# Minibinder mutations against a Leucobacter META domain-containing protein

The target is a META domain-containing protein from Leucobacter, possibly a single domain of it.

Target sequence: MSAVNGRVLGTWASDEPGRPTLVFDASGTVRGSDGCNRIVSKYEETDAGARIAPFVITAVACVGVDQWLAGVASVTLAGGKLTVANAAGVVIGELRRDA

Starting binder sequence: SLSEILTALTLMPKKERVEYLSKASKEELKEYEKVTANLISLFEKEWDTDAPDIRRTIRRAKKLLRDIRNQ

In silico complex, binder last:
């Protein structure tokens, strides 16, 4: 049944203002924050990482945070990091596994 | 992106939202409805619904869903 390796499971974050974060769980739910607003969606694991279903974020105003993670559509696991891409396939940032 | 479209639709005044939706294809409306309904369920399941930002987002998403279905 499970062809899924679980390689994206857990918490991934970037060490920058707002500390954007994604948490992938085994039920197929991804949640987190773009550093300012909260994210929740479903994900499908792929050979290279995961595809994130479309979502709506909360709408709180904040200052000094680059909310790039709000654009996430897919992640690719490479070299112990998640490379994050938007819906056009453009890389918009990276996340590291949270220790 | 669809995420950006749906977020914008939840935030815009009703008149603008309905006008945008009136221009969408039947296929687009079906997709908007499915995604929006699923997102409401996820927000209710995964976050504290007593948090004001979560409650407001759920309320806005429910209004969007109603307007989609009324097209």
């Amino acid at each position: 049944m499970s062809a899924v390796n679980g390689r994206v499971l857990g918490t991934w974050a970037s060490d920058e203002p707002g500390r954007p974060t994604l948490v992938f769980d085994a039920s197929g739910t991804v949640r987190g924050s773009d550093g300012c607003n909260r994210i929740v969606s479903k994900y499908e694991e792929t050979d290279a990482g995961a595809r994130i279903a479309p979502f709506v974020i909360t709408a709180v105003a904040c200052v000094g945070v680059d909310q790039w993670l709000a654009g996430v559509a897919s992640v690719t696991l490479a070299g112990g990091k998640l490379t994050v891409a938007n819906a056009a396939g453009v890389v918009i940032g990276e996340l590291r596994r949270d220790a | 992106s669809l995420s950006e479209i749906l977020t914008a639709l939840t935030l815009m005044p009703k008149k603008e939202r309905v006008e945008y939706l009136s221009k969408a294809s039947k296929e687009e409306l079906k997709e908007y409805e499915k995604v929006t309904a699923n997102l409401i369920s996820l927000f209710e399941k995964e976050w504290d619904t007593d948090a004001p930002d979560i409650r407001r987002t759920i309320r806005r998403a429910k209004k969007l869903l109603r307007d989609i279905r009324n097209q």

Nothing here is measured in a lab: the structures and the effect of every mutation are computer predictions.

## Contacts across the binder's helices

Trial 1 applies T10M, A51M and D53N to the starting binder, the initial working design, and predicted binding is reduced. Originally, binder Thr10 rests against target Val56, Ala51 grazes target Arg38, and Asp53 forms a salt bridge with that arginine. Asparagine lacks the charge for this bridge, which may matter, but the mutant cannot be placed reliably on the target and no single mutation can be blamed.

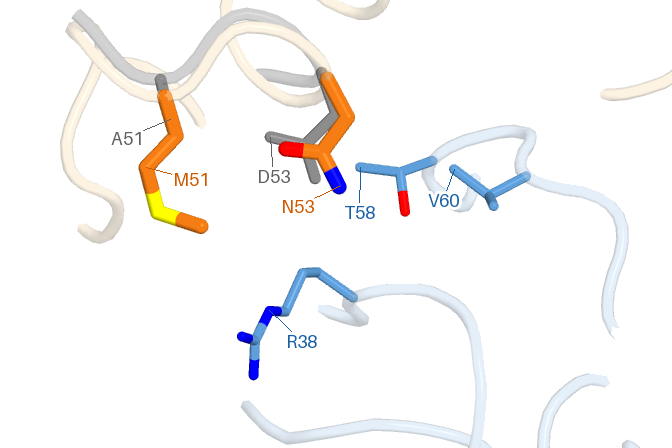
D53N and A51M near target Arg38, Thr58 and Val60, with old side chains in gray, new ones in orange and target residues in blue. These views use one predicted model apiece and draw its polar contacts as dashes; the text goes by what most predictions agree on, which may be fewer bonds.

Trial 2, with V35A, L39M and T57V, comes out behind in the prediction. In helix 3 of the working design, Val35 meets target Pro54 and Leu39 covers target Phe55 and Val56. Binder Thr57, in helix 4, only skims the target from Val56 to Ala59. Shrinking and reshaping the helix 3 side chains could loosen their hydrophobic fit, though the mutant's binding mode is too uncertain to tell.

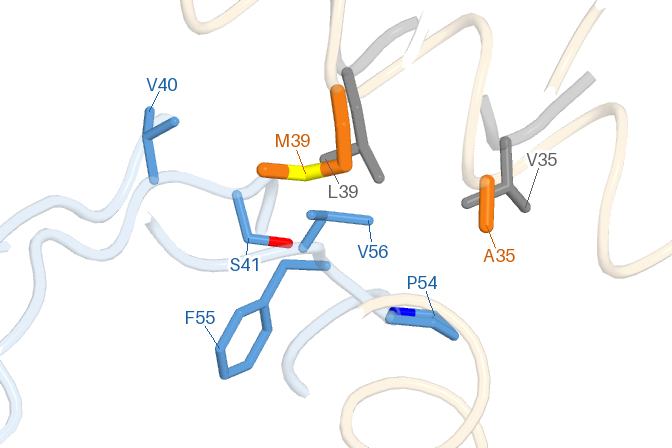
L39M and V35A beside target Val40, Pro54, Phe55 and Val56.

Trial 3 combines S3D, L42F and D53E, and predicted binding is greatly reduced. Beforehand, binder Ser3 hydrogen-bonds to the backbone of target Phe55, Leu42 lies along target Val40, Ser41 and Lys42, and Asp53 pairs with target Arg38. A charge beside the backbone or a bulky ring against the strand might be hard to accommodate, but there is no dependable model of this complex. The starting binder remains the working design.

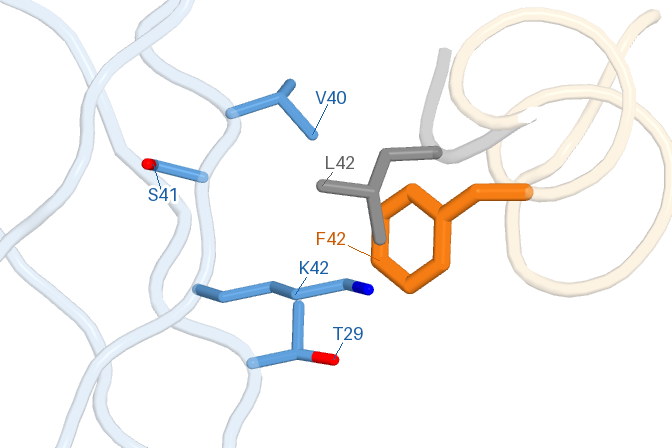
L42F next to target Thr29, Val40, Ser41 and Lys42.

## Around target Arg38 and Val40

In trial 4, W47Y improves predicted binding. Binder Trp47, in the loop after helix 3, leans on target Arg38 and Val40. Tyrosine keeps those contacts, adds one with target Ile39, and hydrogen-bonds to the backbone of target Gly32 and Ile39. Its ring and hydroxyl seem to suit a spot that offers both side-chain surface and accessible backbone. Tyr47 joins the working design.

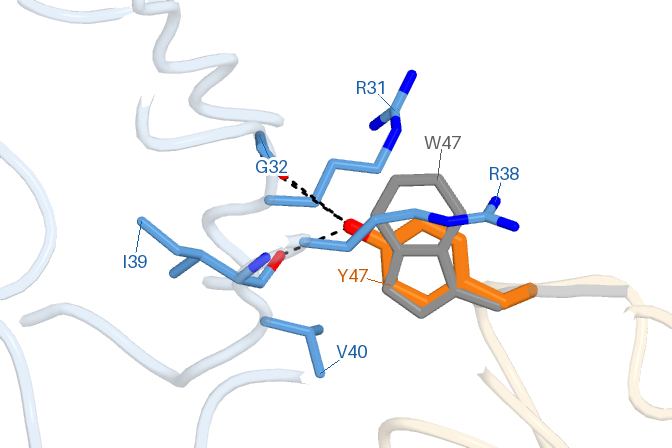
W47Y among target Arg31, Gly32, Arg38, Ile39 and Val40.

Trial 5 makes I54L, which falls far behind in the prediction. Either side chain at this helix 4 position touches target Arg38, so the differences lie elsewhere. Binder Glu46 loses target Val40, and Tyr47 loses its hydrogen bond to target Gly32 and its nonpolar contact with Ile39. The two isomers branch at different carbons, and leucine's shape may nudge the neighbouring loop out of place. Ile54 stays.

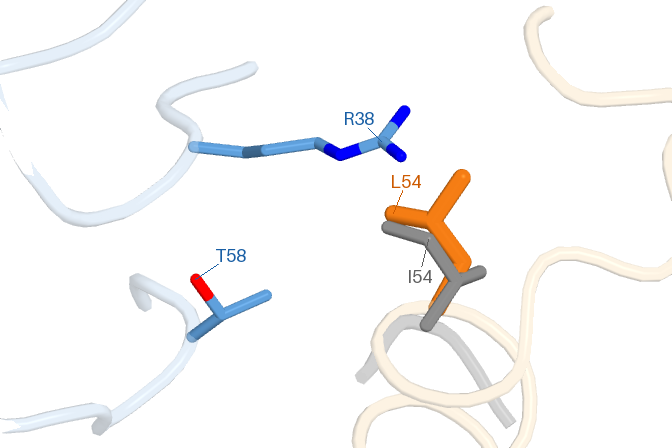
I54L beside target Arg38 and Thr58.

## The target loop from Pro54 to Ala59 and the adjacent strand

With T7N in trial 6, predicted binding is improved. Binder Thr7, in helix 1, hydrogen-bonds to the backbone of target Ile57. Asparagine bonds to the backbone of both Phe55 and Ile57 while lying against Val56 between them. An amide can donate and accept hydrogen bonds at once, a plausible match for an exposed stretch of main chain. Binder Thr10 loses target Val56, and binder Asp53 gains target Thr58. Asn7 is carried forward.

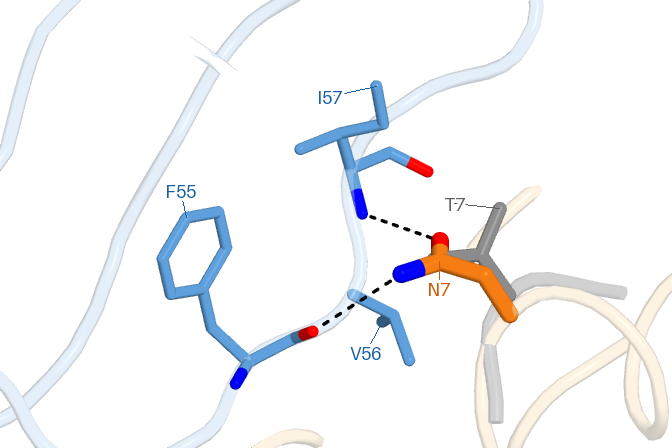
T7N alongside target Phe55, Val56 and Ile57.

Trial 7 introduces F43L, and predicted binding drops sharply. Binder Phe43, in helix 3, spans target Val40 and Val56, linking the strand to the loop. Leucine reaches only Val40, and binder Tyr47 loses its nonpolar contact with target Ile39. The smaller side chain is still hydrophobic but apparently cannot fill the space, so Phe43 is retained.

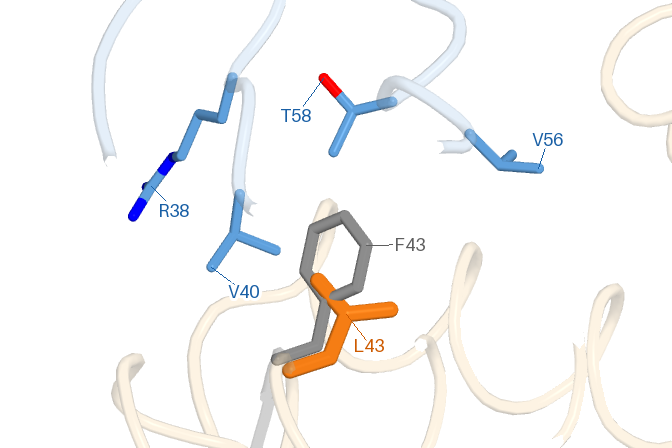
F43L among target Arg38, Val40, Val56 and Thr58.

L11R, in trial 8, leaves predicted binding essentially unchanged. Binder Leu11 in helix 1 only brushes target Ala59, whereas the longer arginine hydrogen-bonds to the backbone of target Thr58. That bond may do little more than repay the cost of ordering a flexible, well-hydrated side chain. The working design keeps Leu11.

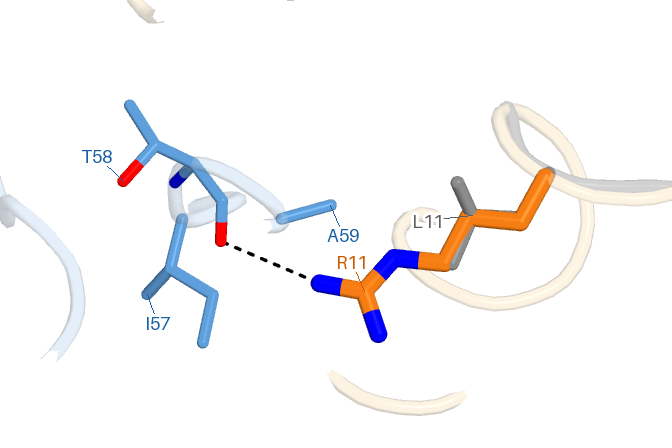
L11R near target Ile57, Thr58 and Ala59.

Trial 9 groups S1R, L6F and L39Q, and the set comes out behind in the prediction. Binder residue 1 makes only glancing contact with target Ala87 as either serine or arginine. Leu6 grazes target Val56, while Phe6 settles against Pro54. Gln39 keeps leucine's contact with target Phe55 and trades nonpolar contact with Val56 for hydrogen bonds to the backbone of Val40 and Val56. Binder Thr10 also regains target Val56. These mostly favorable-looking contacts do not explain the decline, and none of the mutations is kept.

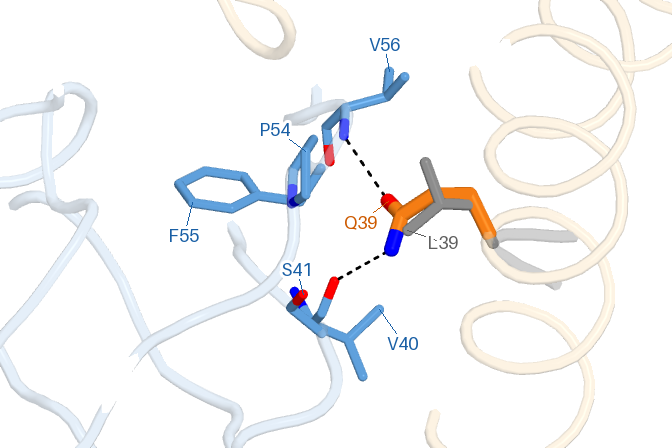
L39Q between target Val40 and Ser41 and the Pro54 to Val56 stretch.

Trial 10 tests F43H, and predicted binding is much reduced. Like leucine, histidine holds on to target Val40 but lets go of Val56, and binder Tyr47 loses its bond to target Gly32. A ring alone seems insufficient here: histidine is smaller and more polar than phenylalanine, probably a poor partner for the valines.

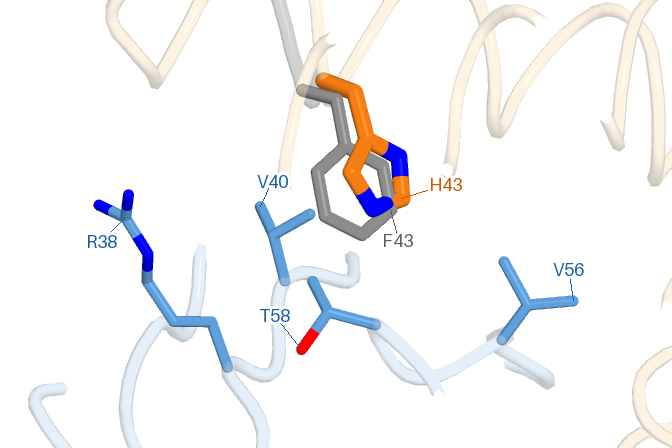
F43H among target Arg38, Val40, Val56 and Thr58.

Trial 11 groups L11R, L39Q and A51E, and the set comes out ahead in the prediction. Binder Arg11 again replaces a faint touch on target Ala59 with a bond to the Thr58 backbone. Gln39 hydrogen-bonds to the backbone of target Val40 and Val56, this time keeping leucine's contacts with both Phe55 and Val56. In the binder loop, Glu51 forms a salt bridge with target Arg38, which alanine only grazed. Binder Tyr47 loses its bond to target Gly32. This trial cannot divide the credit among the three mutations, and all enter the working design.

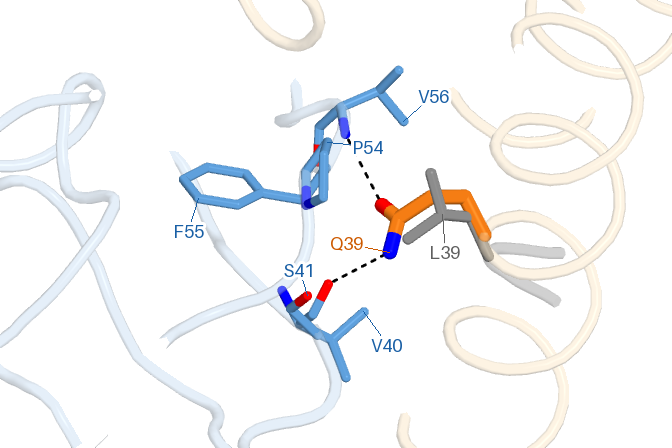
L39Q with target Val40, Ser41, Pro54, Phe55 and Val56.

Trial 12 makes the reversion Q39L, and predicted binding is reduced. Leucine still covers target Phe55 and Val56 but cannot hydrogen-bond to the Val40 and Val56 backbone. The return of the bond from binder Tyr47 to target Gly32 does not compensate. This isolates a benefit of Gln39 in the current design, probably because its amide ties the target's strand and loop together. It also suggests that the setback in trial 9 came from the accompanying mutations or the different background. Gln39 stays.

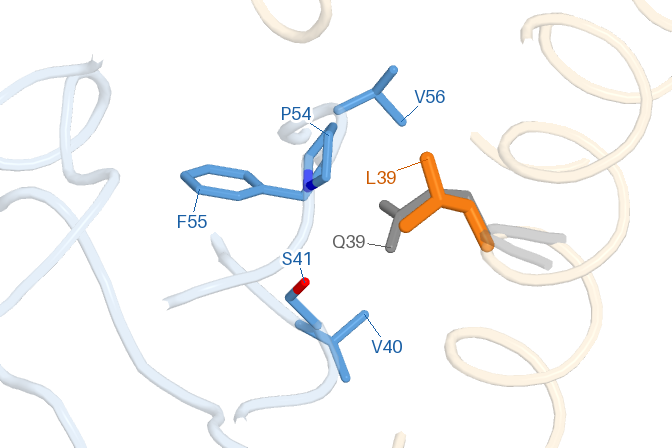
Q39L beside target Val40, Phe55 and Val56.

## The face formed by target Arg38, Val40 and Thr58

Predicted binding is about the same with D53E in trial 13. Glutamate in binder helix 4 preserves aspartate's salt bridge to target Arg38 and its contact with Thr58, and extends to Val60. Binder Tyr47 regains target Gly32, while Ile54 loses target Arg38. Either acid appears to serve, which makes S3D or L42F the likelier trouble in trial 3. The working design keeps Asp53.

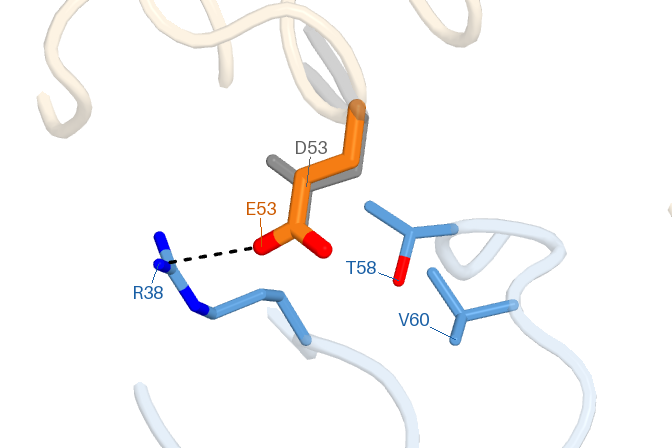
D53E near target Arg38, Thr58 and Val60.

Trial 14 makes F43M and lands far behind in the prediction. Where phenylalanine spans target Val40 and Val56, methionine only skims Val40. Binder Asp53 loses its salt bridge to target Arg38, and Glu46 moves away from target Arg31 and the like-charged Asp25, although binder Arg11 gains target Ala59. Leucine, histidine and methionine all lose Val56, suggesting that this site needs a broad, nonpolar ring.

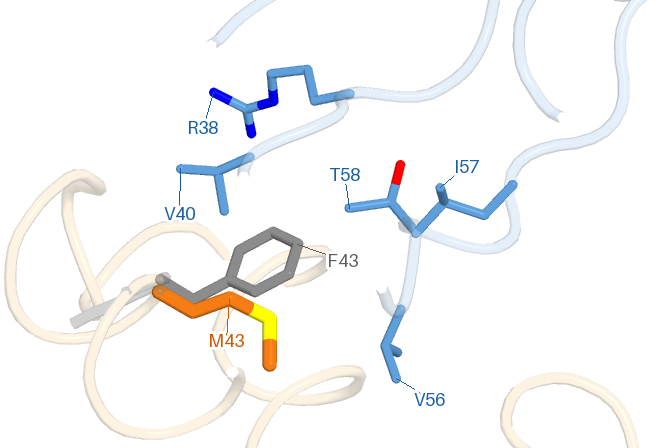
F43M among target Arg38, Val40, Val56, Ile57 and Thr58.

The reversion Y47W in trial 15 leaves predicted binding about level. Tryptophan gives up tyrosine's contact and backbone bond with target Ile39, keeps Arg38 and Val40, and reaches Arg31. Elsewhere, binder Phe43 gains target Ile57 and Asp53 gains Val60, while Arg11 loses its bond to Thr58 and Glu46 leaves Arg31 and Asp25. Tyrosine's earlier advantage thus seems to depend on context, perhaps because its bond to target Gly32 is already absent from the working design. Tyr47 is kept.

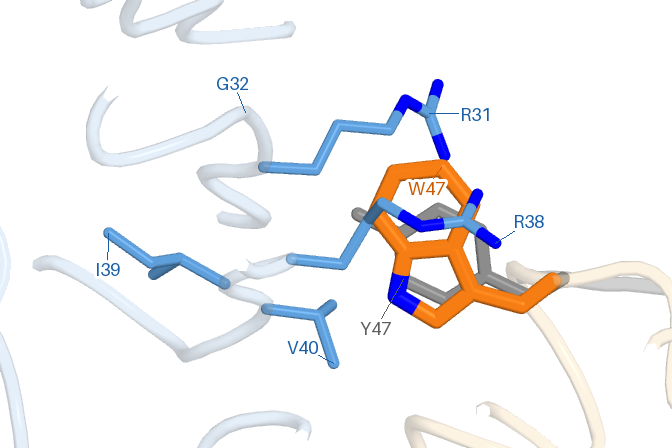
Y47W among target Arg31, Gly32, Arg38, Ile39 and Val40.

Trial 16 combines R11A, Q39M and E51D, and predicted binding is greatly reduced. Binder Ala11 loses arginine's bond to target Thr58 and has no lasting contact of its own. Met39 touches target Val40, Phe55 and Val56 but lacks glutamine's backbone bonds, while Asp51 maintains the salt bridge to target Arg38. Binder Phe43 gains target Ile57, Tyr47 regains Gly32, and Asp53 shifts from Thr58 to Val60. Losing the Gln39 amide probably contributes, given trial 12, but its share is unknown.

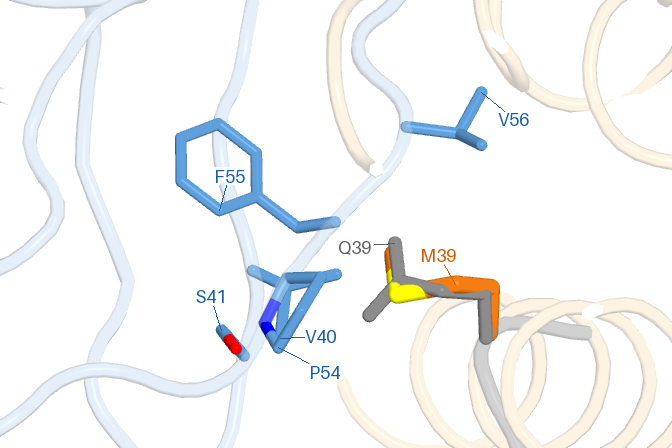
Q39M beside target Val40, Phe55 and Val56.

Trial 17, with R11K, L42I and E51D, also finishes far behind in the prediction. Binder Lys11 keeps the positive charge but only grazes target Ala59, without the Thr58 bond. Ile42 meets target Val40, Ser41 and Lys42 as leucine does, and Asp51 still pairs with target Arg38. Binder Asp53 loses target Thr58, and Glu46 moves away from Asp25. These modest differences do not readily explain so large a drop. E51D is shared with trial 16, making the shorter acid a suspect, though it is never tested alone.

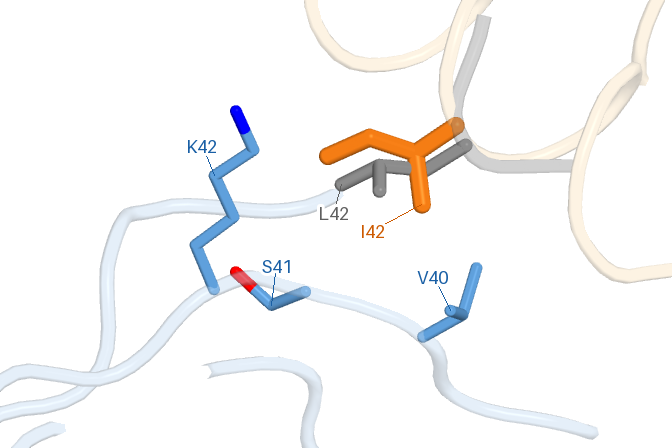
L42I against target Val40, Ser41 and Lys42.

In trial 18, T57M sharply reduces predicted binding. Binder Thr57 rests on target Thr58, and methionine extends to Arg38 as well. Helix 1 then sits differently: binder Leu6, Asn7 and Thr10 pick up nonpolar contacts with target Val56, Ile57 and Thr58, respectively. However, Asn7 loses its Phe55 hydrogen bond and Val56 contact, and Arg11 loses its Thr58 bond. The longer side chain may shift the binder enough to exchange well-aligned hydrogen bonds for less useful contacts. Thr57 stays.

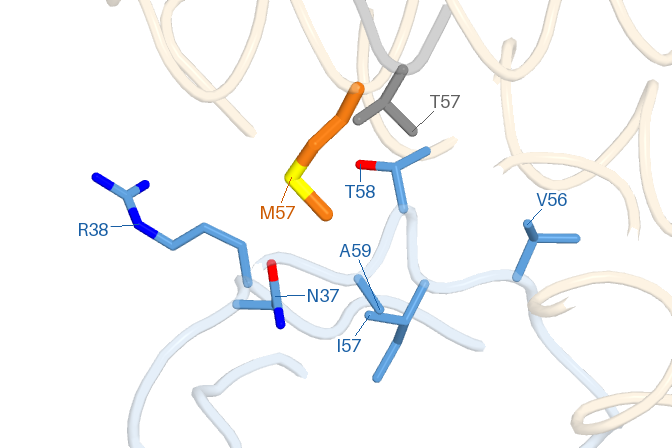
T57M near target Arg38 and the Val56 to Ala59 stretch.

## The complete interface

The best design overall is the one from trial 11, carrying T7N, L11R, L39Q, W47Y and A51E. Its predicted binding is greatly improved over the start, and its interface is modelled with confidence.

Final binder sequence: SLSEILNALTRMPKKERVEYLSKASKEELKEYEKVTANQISLFEKEYDTDEPDIRRTIRRAKKLLRDIRNQ

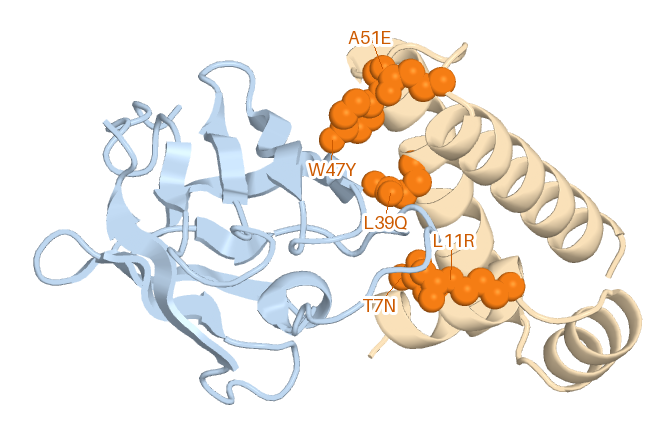
The whole final complex, with the target in pale blue, the binder in pale orange and side chains that differ from the start as orange spheres.

The predictions favor a hydrophobic center over target Val40 and Val56, supplied by phenylalanine at binder position 43. Around it they favor amides that reach exposed target backbone: Asn7 for Phe55 and Ile57, and Gln39 for Val40 and Val56. Binder Ser3 and Arg11 add backbone bonds, although Arg11 brings no predicted gain alone. Binder Leu2 and Val35 cover target Pro54, and Leu42 lines the strand, but none of these is varied singly.

Near target Arg38, the predictions favor an aromatic residue at binder position 47, with tyrosine ahead of or level with tryptophan depending on the background. Acids at binder positions 51 and 53 complement the arginine. Aspartate and glutamate perform alike at 53, while the support for glutamate at 51 comes only from combined mutations.

The changes to avoid, by prediction, are smaller, more polar or more flexible replacements for binder Phe43, leucine in place of Ile54, methionine in place of Thr57, and a nonpolar residue in place of Gln39. Extra contacts do not reliably help, especially when they come at the expense of hydrogen bonds to the backbone of the target loop.